# Minibinder variants against a peptidoglycan binding domain-containing protein

The target is a peptidoglycan binding domain-containing protein from Enterobacteriaceae.

Target sequence: AVAAKMLQRWLNVFNQKGMLYPDMDTDGCIGPRTINALRVFLEKRGKDGELVMLTALNCTQGERYLALAEKREANESFVYGWVKERVGV

Starting binder sequence: SNEERLNRVVLNVNANDAFEELFQEYGLDPEKVAKKLKEAPKTEPENGKWKTAVKAHGKWYHLEFDLEKHTMDVFIGDSKDGKGKKLIKTFN

Predicted complex (target, then binder):
Amino acid sequence: AVAAKMLQRWLNVFNQKGMLYPDMDTDGCIGPRTINALRVFLEKRGKDGELVMLTALNCTQGERYLALAEKREANESFVYGWVKERVGV
Amino acid sequence: SNEERLNRVVLNVNANDAFEELFQEYGLDPEKVAKKLKEAPKTEPENGKWKTAVKAHGKWYHLEFDLEKHTMDVFIGDSKDGKGKKLIKTFN
């Protein structure tokens, strides 16, 4: 749900103003529209596209964990370890 | 191939959603989750499914990603090999 919404948001951002595929609802469900958009994105960008998308998803996930840590001190204990483990892609 | 790349991206997404639920509902250590997720693209699928398992609080949690359906099933069990495991949720 949460990570699936992140994918949909990045796919919308990367669709070259709708030229590659239309914007989709960010409903958090990976259905045929999401799969088709991802396929088209990867056809255009290839191996580079995979790296860029995975990196973008890590950026968005990192922001989420930062926000969770800011709201609840109990969440702070894992964020350092998560960031350390995600160095690189 | 581009289909393999697609599967790796979707696997990453579904694994993150599954690990998020495991943390919130069952207290699974997020550092262990992050480590398993980093390793997921390096394992070979078996019979069209990628599989991994994480131990937490005396239980084993098994994740199975279906490469054709792009769904992730999460199971709970008592053993690393998954004998007798029970499905608890499916992500898509």

Nothing here is measured in a lab: every structure and outcome is a computed prediction.

## The binder's first helix

Design 1. Does N2Y+V13E+K35R hurt the starting binder's predicted binding?

Result: Yes, severely. Binder V13, in helix 1, sits against target A3, A4, L7 and I30. E13 trades A4 and I30 for L57, and the binder shifts position. Binder Y2 only grazes target L42, while R35 gains a salt bridge to target E85. A charge in a nonpolar patch is the likeliest cost, though it is not tested alone. The start remains the parent sequence, the best so far and the basis for the next design.

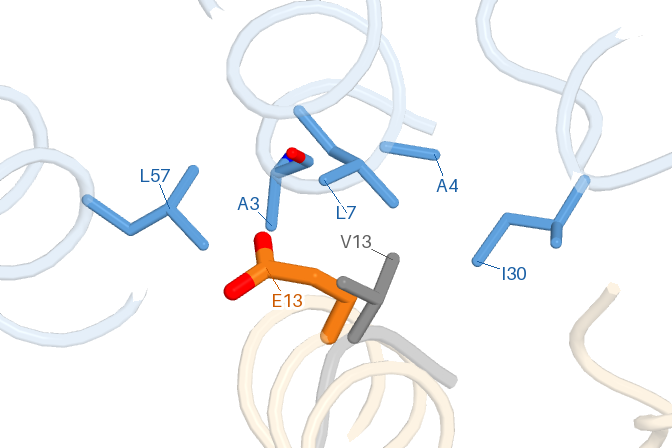
V13E near target A3, A4, L7, I30 and L57, with the old side chain gray, the new one orange and target residues blue. The close-ups each come from a single predicted structure, whose polar contacts are dashed; the description keeps to bonds found in a majority of the models.

Design 2. Does V9Y make this a better binder in the predictions?

Result: No, a far worse one. Binder V9, in helix 1, rests on target L38 and L54. Tyrosine also reaches target E50, M53 and L57 and adds hydrogen bonds to the backbone, but binder R5 and N12 lose contacts. The ring may be too large to let the helix settle.

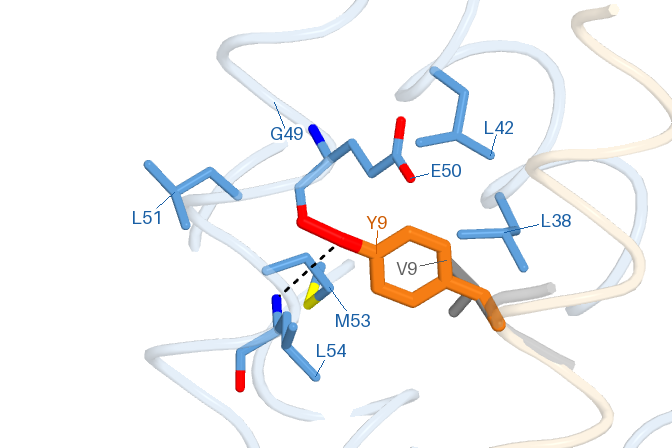
V9Y among target L38, E50, M53 and L54.

Design 3. What is the net effect of R5K+D17P+N92R on binding?

Result: A large predicted loss. In the parent sequence, binder D17 hydrogen bonds to the backbone of target A1 through A4, R5 lies against target L42 and E50, and N92 pairs with the backbone of target I30. The variant cannot be placed reliably, so its contacts are unknown. Proline plausibly both removes the D17 bonds and distorts helix 1.

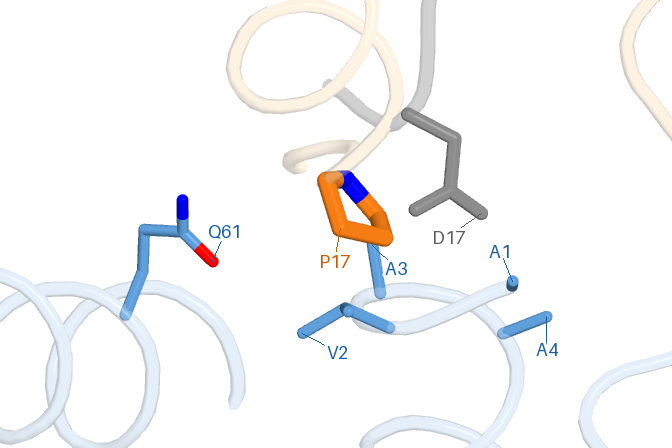
D17P, laid onto the parent sequence's pose, near target A1, V2, A3 and A4.

Design 4. Is the binder worse after R8A than the parent sequence is?

Result: No, it is predicted to bind about the same. Binder R8, in helix 1, forms a salt bridge with target E50, which alanine only brushes. That bridge appears dispensable, as ion pairs exposed to water often are. The mutation is not carried forward.

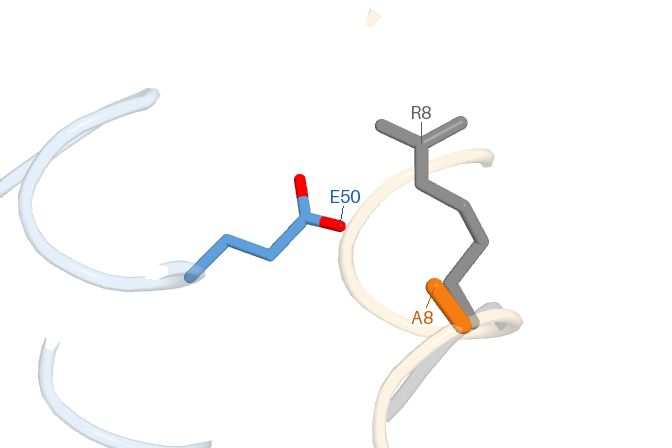
R8A beside target E50.

Design 5. Should the L6E+V13I+D17I variant bind worse than the parent sequence?

Result: Yes, it is expected to bind worse. Binder E6 loses leucine's contact with target I35 and forms a salt bridge to target R39, while binder E3 loses its own. I13 keeps valine's contacts and adds target L57. I17 touches target A3 but cannot make aspartate's hydrogen bonds. The mutations at 6 and 17 seem the likelier costs.

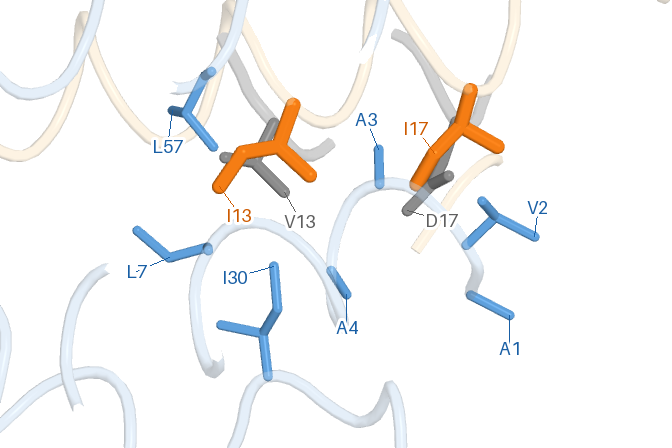
V13I+D17I near target A1 through A4, L7, I30 and L57.

## The target's Y65 and F78 patch and its N-terminus

Design 6. Does E20W hurt binding?

Result: No, it is predicted to help. Binder E20, late in helix 1, forms a salt bridge with target R64. Tryptophan gives that up and lies against target Y65, A74 and F78. Covering this largely aromatic patch probably repays the lost charge pair. The E20W variant becomes the parent sequence.

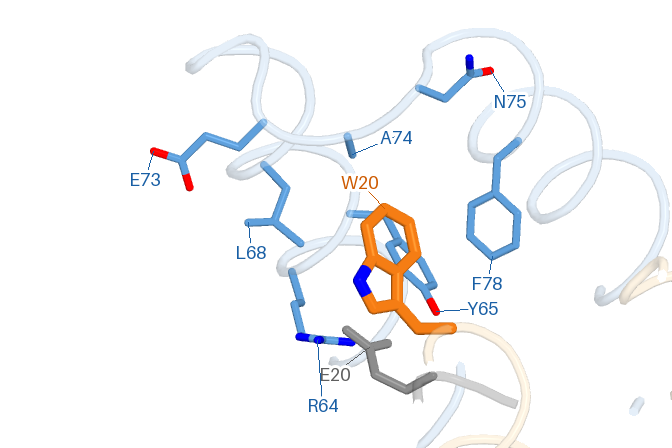
E20W near target R64, Y65, A74 and F78.

Design 7. Does D17E+W20E+H70G make this a better binder?

Result: No, predicted binding is far worse. Binder position 20 leaves the aromatic patch for target R64, and G70, in strand 3, loses histidine's contact with target I35. E17 keeps the hydrogen bonds to the target's N-terminus, yet binder V10 loses target I30. The longer acid may nudge the helix, but the three effects cannot be separated.

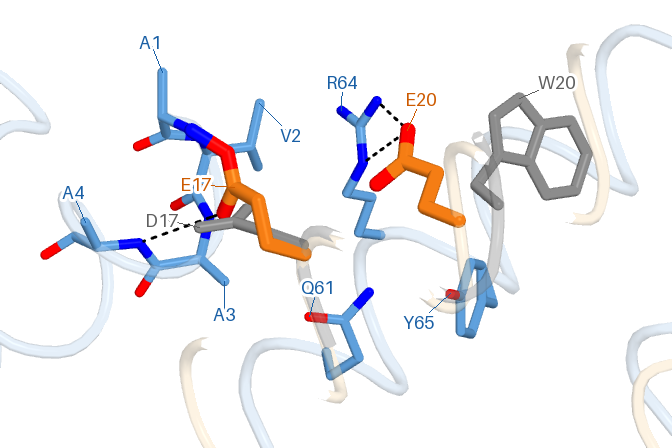
D17E+W20E near target A1 through A4, R64 and Y65.

Design 8. What is the net effect of adding R5L+D17E+E31D to the parent sequence?

Result: A large loss in modelled binding. Binder L5 adds contacts with target L42 and G46, E17 loses the hydrogen bond to target A4, and D31, in helix 2, withdraws from target E85. Binder N2, V9 and V10 also lose contacts, suggesting that helix 1 sits less snugly.

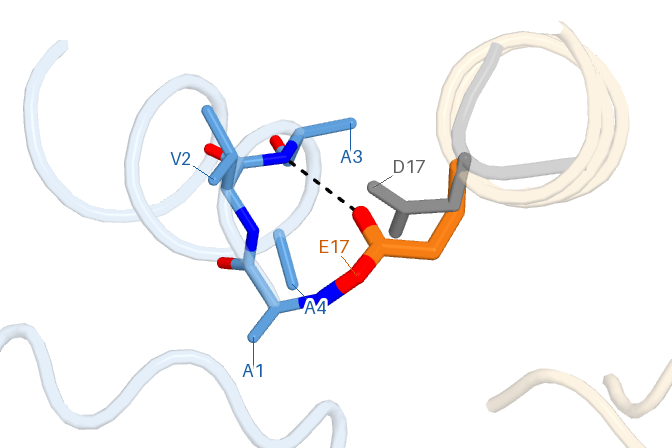
D17E beside target A1, V2, A3 and A4.

## The first helix and the target's nonpolar surface

Design 9. Is the binder worse after R8N+V9F+E31K?

Result: Yes, it is predicted to bind far worse. Binder N8 drops the bridge to target E50, and K31 hardly reaches target E85. F9 leaves target L38 and spreads over E50, M53, L54 and L57, while binder N12 loses target L54. Since R8A is tolerated and V9Y is not, the ring at 9 is the main suspect.

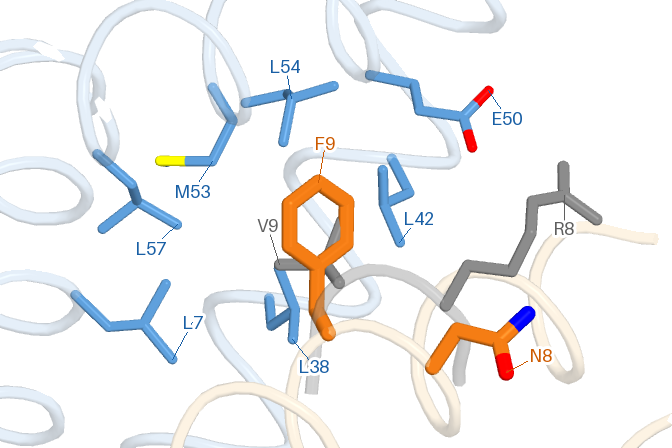
R8N+V9F near target L38, E50, M53, L54 and L57.

Design 10. Should L6A+D17T+F19V be expected to weaken binding?

Result: Yes, greatly. Binder A6 keeps target L38 but no longer reaches I35 or R39. T17 loses the hydrogen bonds to the target's N-terminus, and binder position 19 moves from target R86 to F78. The side chains at 6 and 17 probably give up two anchors at once.

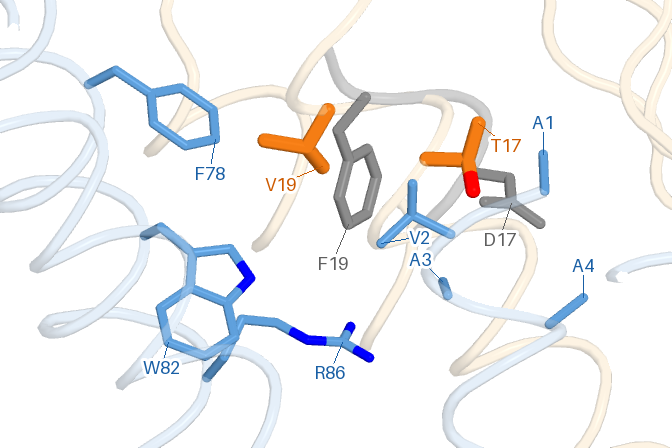
D17T+F19V near target A1 through A4, F78 and R86.

Design 11. Does V13M+D17F+N92Y hurt binding?

Result: Yes, predicted binding falls sharply. Binder M13 touches the same residues as valine, and loop residue Y92 forms a backbone hydrogen bond with target A1. F17 leans on target V2, A3 and R64 without aspartate's hydrogen bonds. Nonpolar contact seems a poor substitute for them.

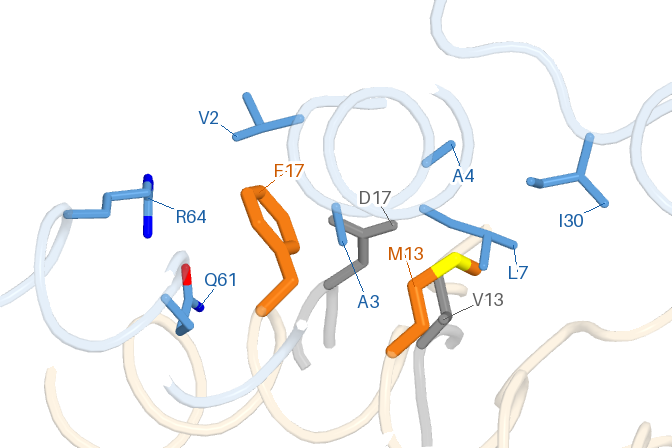
V13M+D17F near target V2, A3, A4, L7, I30 and R64.

Design 12. Does R8H+V9R+F19D make this a better binder?

Result: No, a far worse one by prediction. Binder H8 loses the salt bridge to target E50. R9 forms one instead, but gives up valine's fit against target L38 and L54. D19 loses phenylalanine's contact with target R86 and only skims target Y65, F78 and W82. Replacing two nonpolar side chains with charges probably costs more than new ion pairs return.

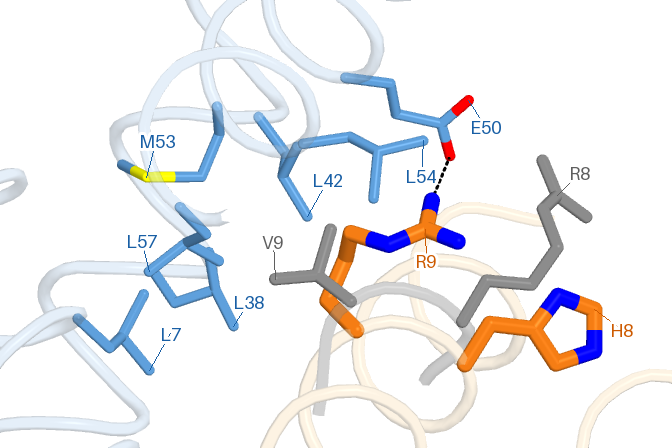
R8H+V9R near target L38, E50 and L54.

Design 13. What is the net effect of L6P+F19V+H70F?

Result: A large predicted loss in binding. Binder P6 touches target L38, R39 and L42 but not I35. V19 moves from target R86 to F78, and F70 keeps the contact with target I35. Binder E3 and R8 both lose their salt bridges, consistent with proline disturbing the early turns of helix 1.

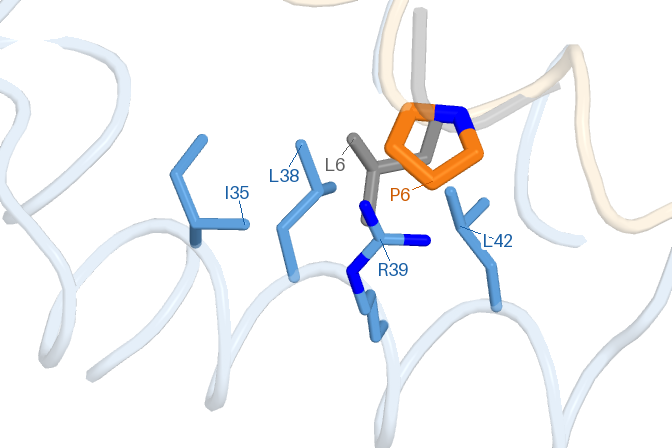
L6P among target I35, L38, R39 and L42.

Design 14. Is the binder worse after L6Q than the parent sequence is?

Result: Yes, it is predicted to bind worse. Of leucine's partners, target I35, L38 and R39, glutamine retains only L38. Binder E3 also loses its bridge to target R39, and V10 loses target I30. Glutamine is similar in size and suits helices, so this single mutation points to a need for nonpolar character at 6.

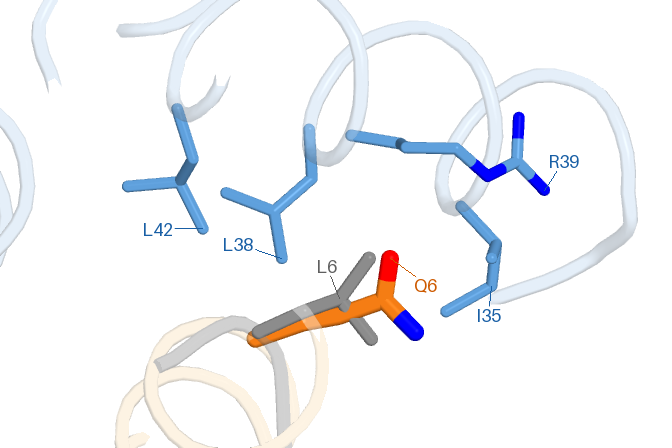
L6Q among target I35, L38, R39 and L42.

## The second helix and the far end of the first

Design 15. Should the E31H variant bind worse than the parent sequence?

Result: No, it is expected to bind about the same. Binder E31, in helix 2, lies close to target E85, another negative charge. Histidine removes that pairing and touches target G81 instead, so the repulsion apparently costs little. The parent sequence stays unchanged.

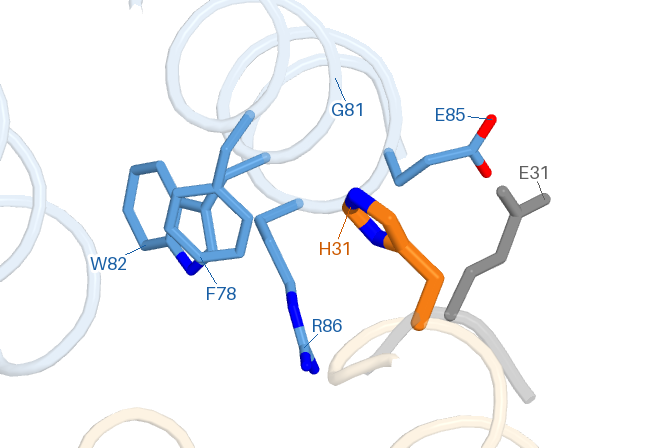
E31H near target G81, W82 and E85.

Design 16. Does N16F+D17F+H70V hurt binding?

Result: Yes, modelled binding is far worse. Binder F16 gains close contact with target A3, Q61, R64 and Y65, where asparagine has little. F17 rests only on target V2, without aspartate's hydrogen bonds, and V70 loses target I35. The loss of D17 is again a plausible cause.

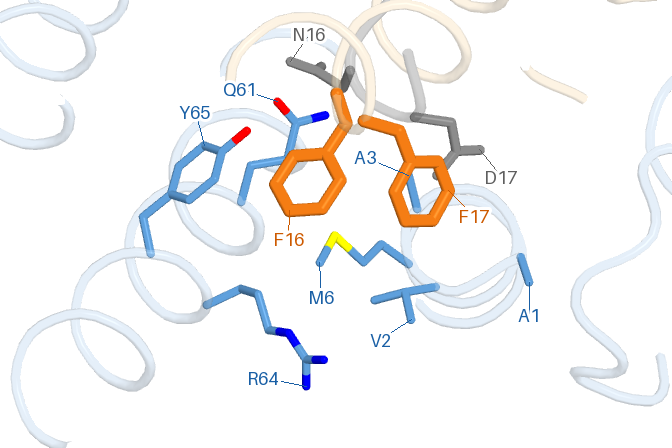
N16F+D17F near target V2, A3, Q61, R64 and Y65.

Design 17. Does N14H+F19I+W20E make this a better binder?

Result: Yes, it is predicted to. Binder H14 settles against target I30, which asparagine only grazes, and I19 moves from target R86 to F78. E20 regains the salt bridge with target R64, hydrogen bonds to Y65 and still touches Y65 and F78. Binder N16 also gains contact with target W82.

With these neighbors, glutamate may supply polar bonds while the aromatic patch stays covered, which could explain the contrast with design 6. No single mutation can take the credit. All three enter the parent sequence.

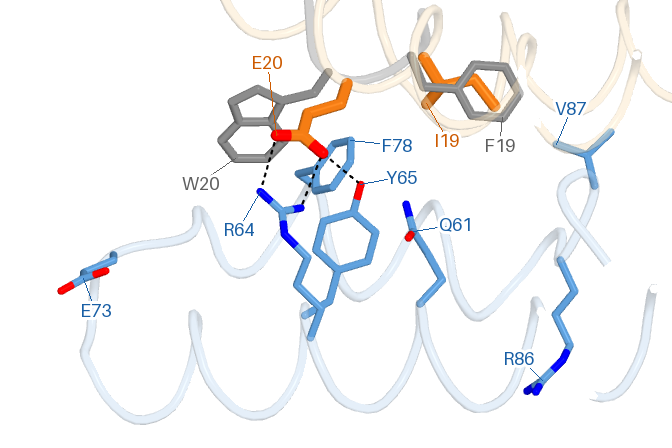
F19I+W20E near target R64, Y65, F78 and R86.

Design 18. What is the net effect of N16S+E31D+K38R on the new parent sequence?

Result: Essentially none on predicted binding. Binder S16 loses asparagine's hydrogen bond to target W82. In helix 2, D31 forms a salt bridge with target R86 in place of K84, and R38 exchanges contact with target V87 for a hydrogen bond to the E85 backbone. These changes may be minor or may cancel out. They are not carried forward.

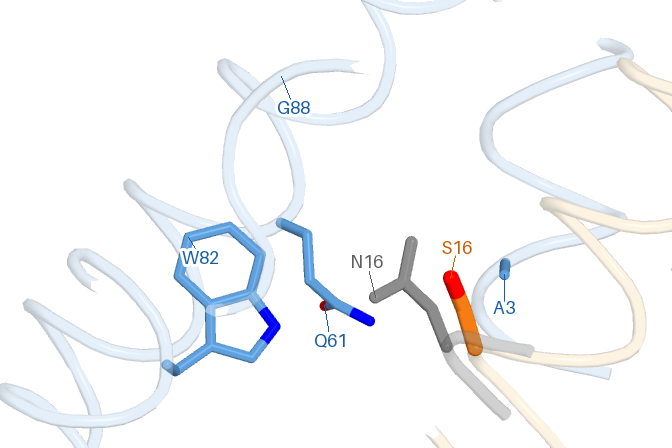
N16S near target A3, Q61 and W82.

## The whole interface

The best overall is design 17, predicted to bind far better than the start, with a confidently modelled interface. Because position 20 returns to glutamate, it differs from the start only by N14H+F19I.

Final binder sequence: SNEERLNRVVLNVHANDAIEELFQEYGLDPEKVAKKLKEAPKTEPENGKWKTAVKAHGKWYHLEFDLEKHTMDVFIGDSKDGKGKKLIKTFN

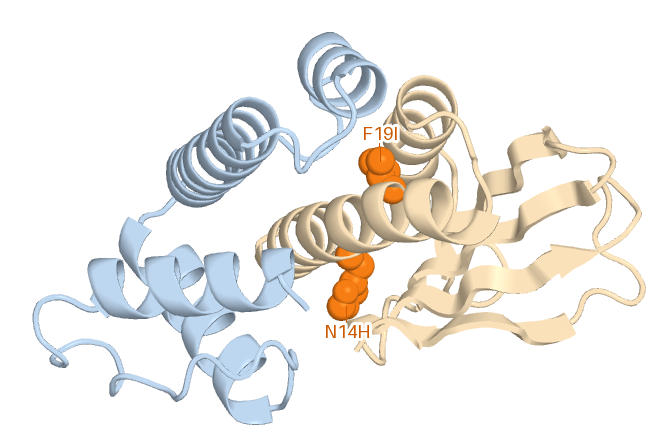
The final complex, with the target pale blue, the binder pale orange and the side chains changed by N14H+F19I as orange spheres.

The predictions favor a binder whose first helix carries the interface with closely fitted nonpolar side chains. These are leucine at 6 against target I35, L38 and R39, a small valine at 9 against target L38 and L54, and valine at 13 against target A3, A4, L7 and I30. They also favor aspartate at 17, hydrogen bonded to the target's N-terminal backbone. Every design that replaces it fares worse, even with glutamate, although each carries other mutations too.

Binder H14 and I19 are favored as a pair, reaching target I30 and F78. Position 20 depends on its neighbors: tryptophan beats glutamate in the starting background, but the best design has glutamate engaging target R64, Y65 and F78. Binder positions 8 and 31 tolerate the single mutations tried, and 16 and 38 may have some freedom.

The predictions argue against aromatic rings or charge at 9, polar or shortened side chains at 6, charge at 13, and proline within helix 1. Extra contacts or salt bridges elsewhere do not make up for these changes.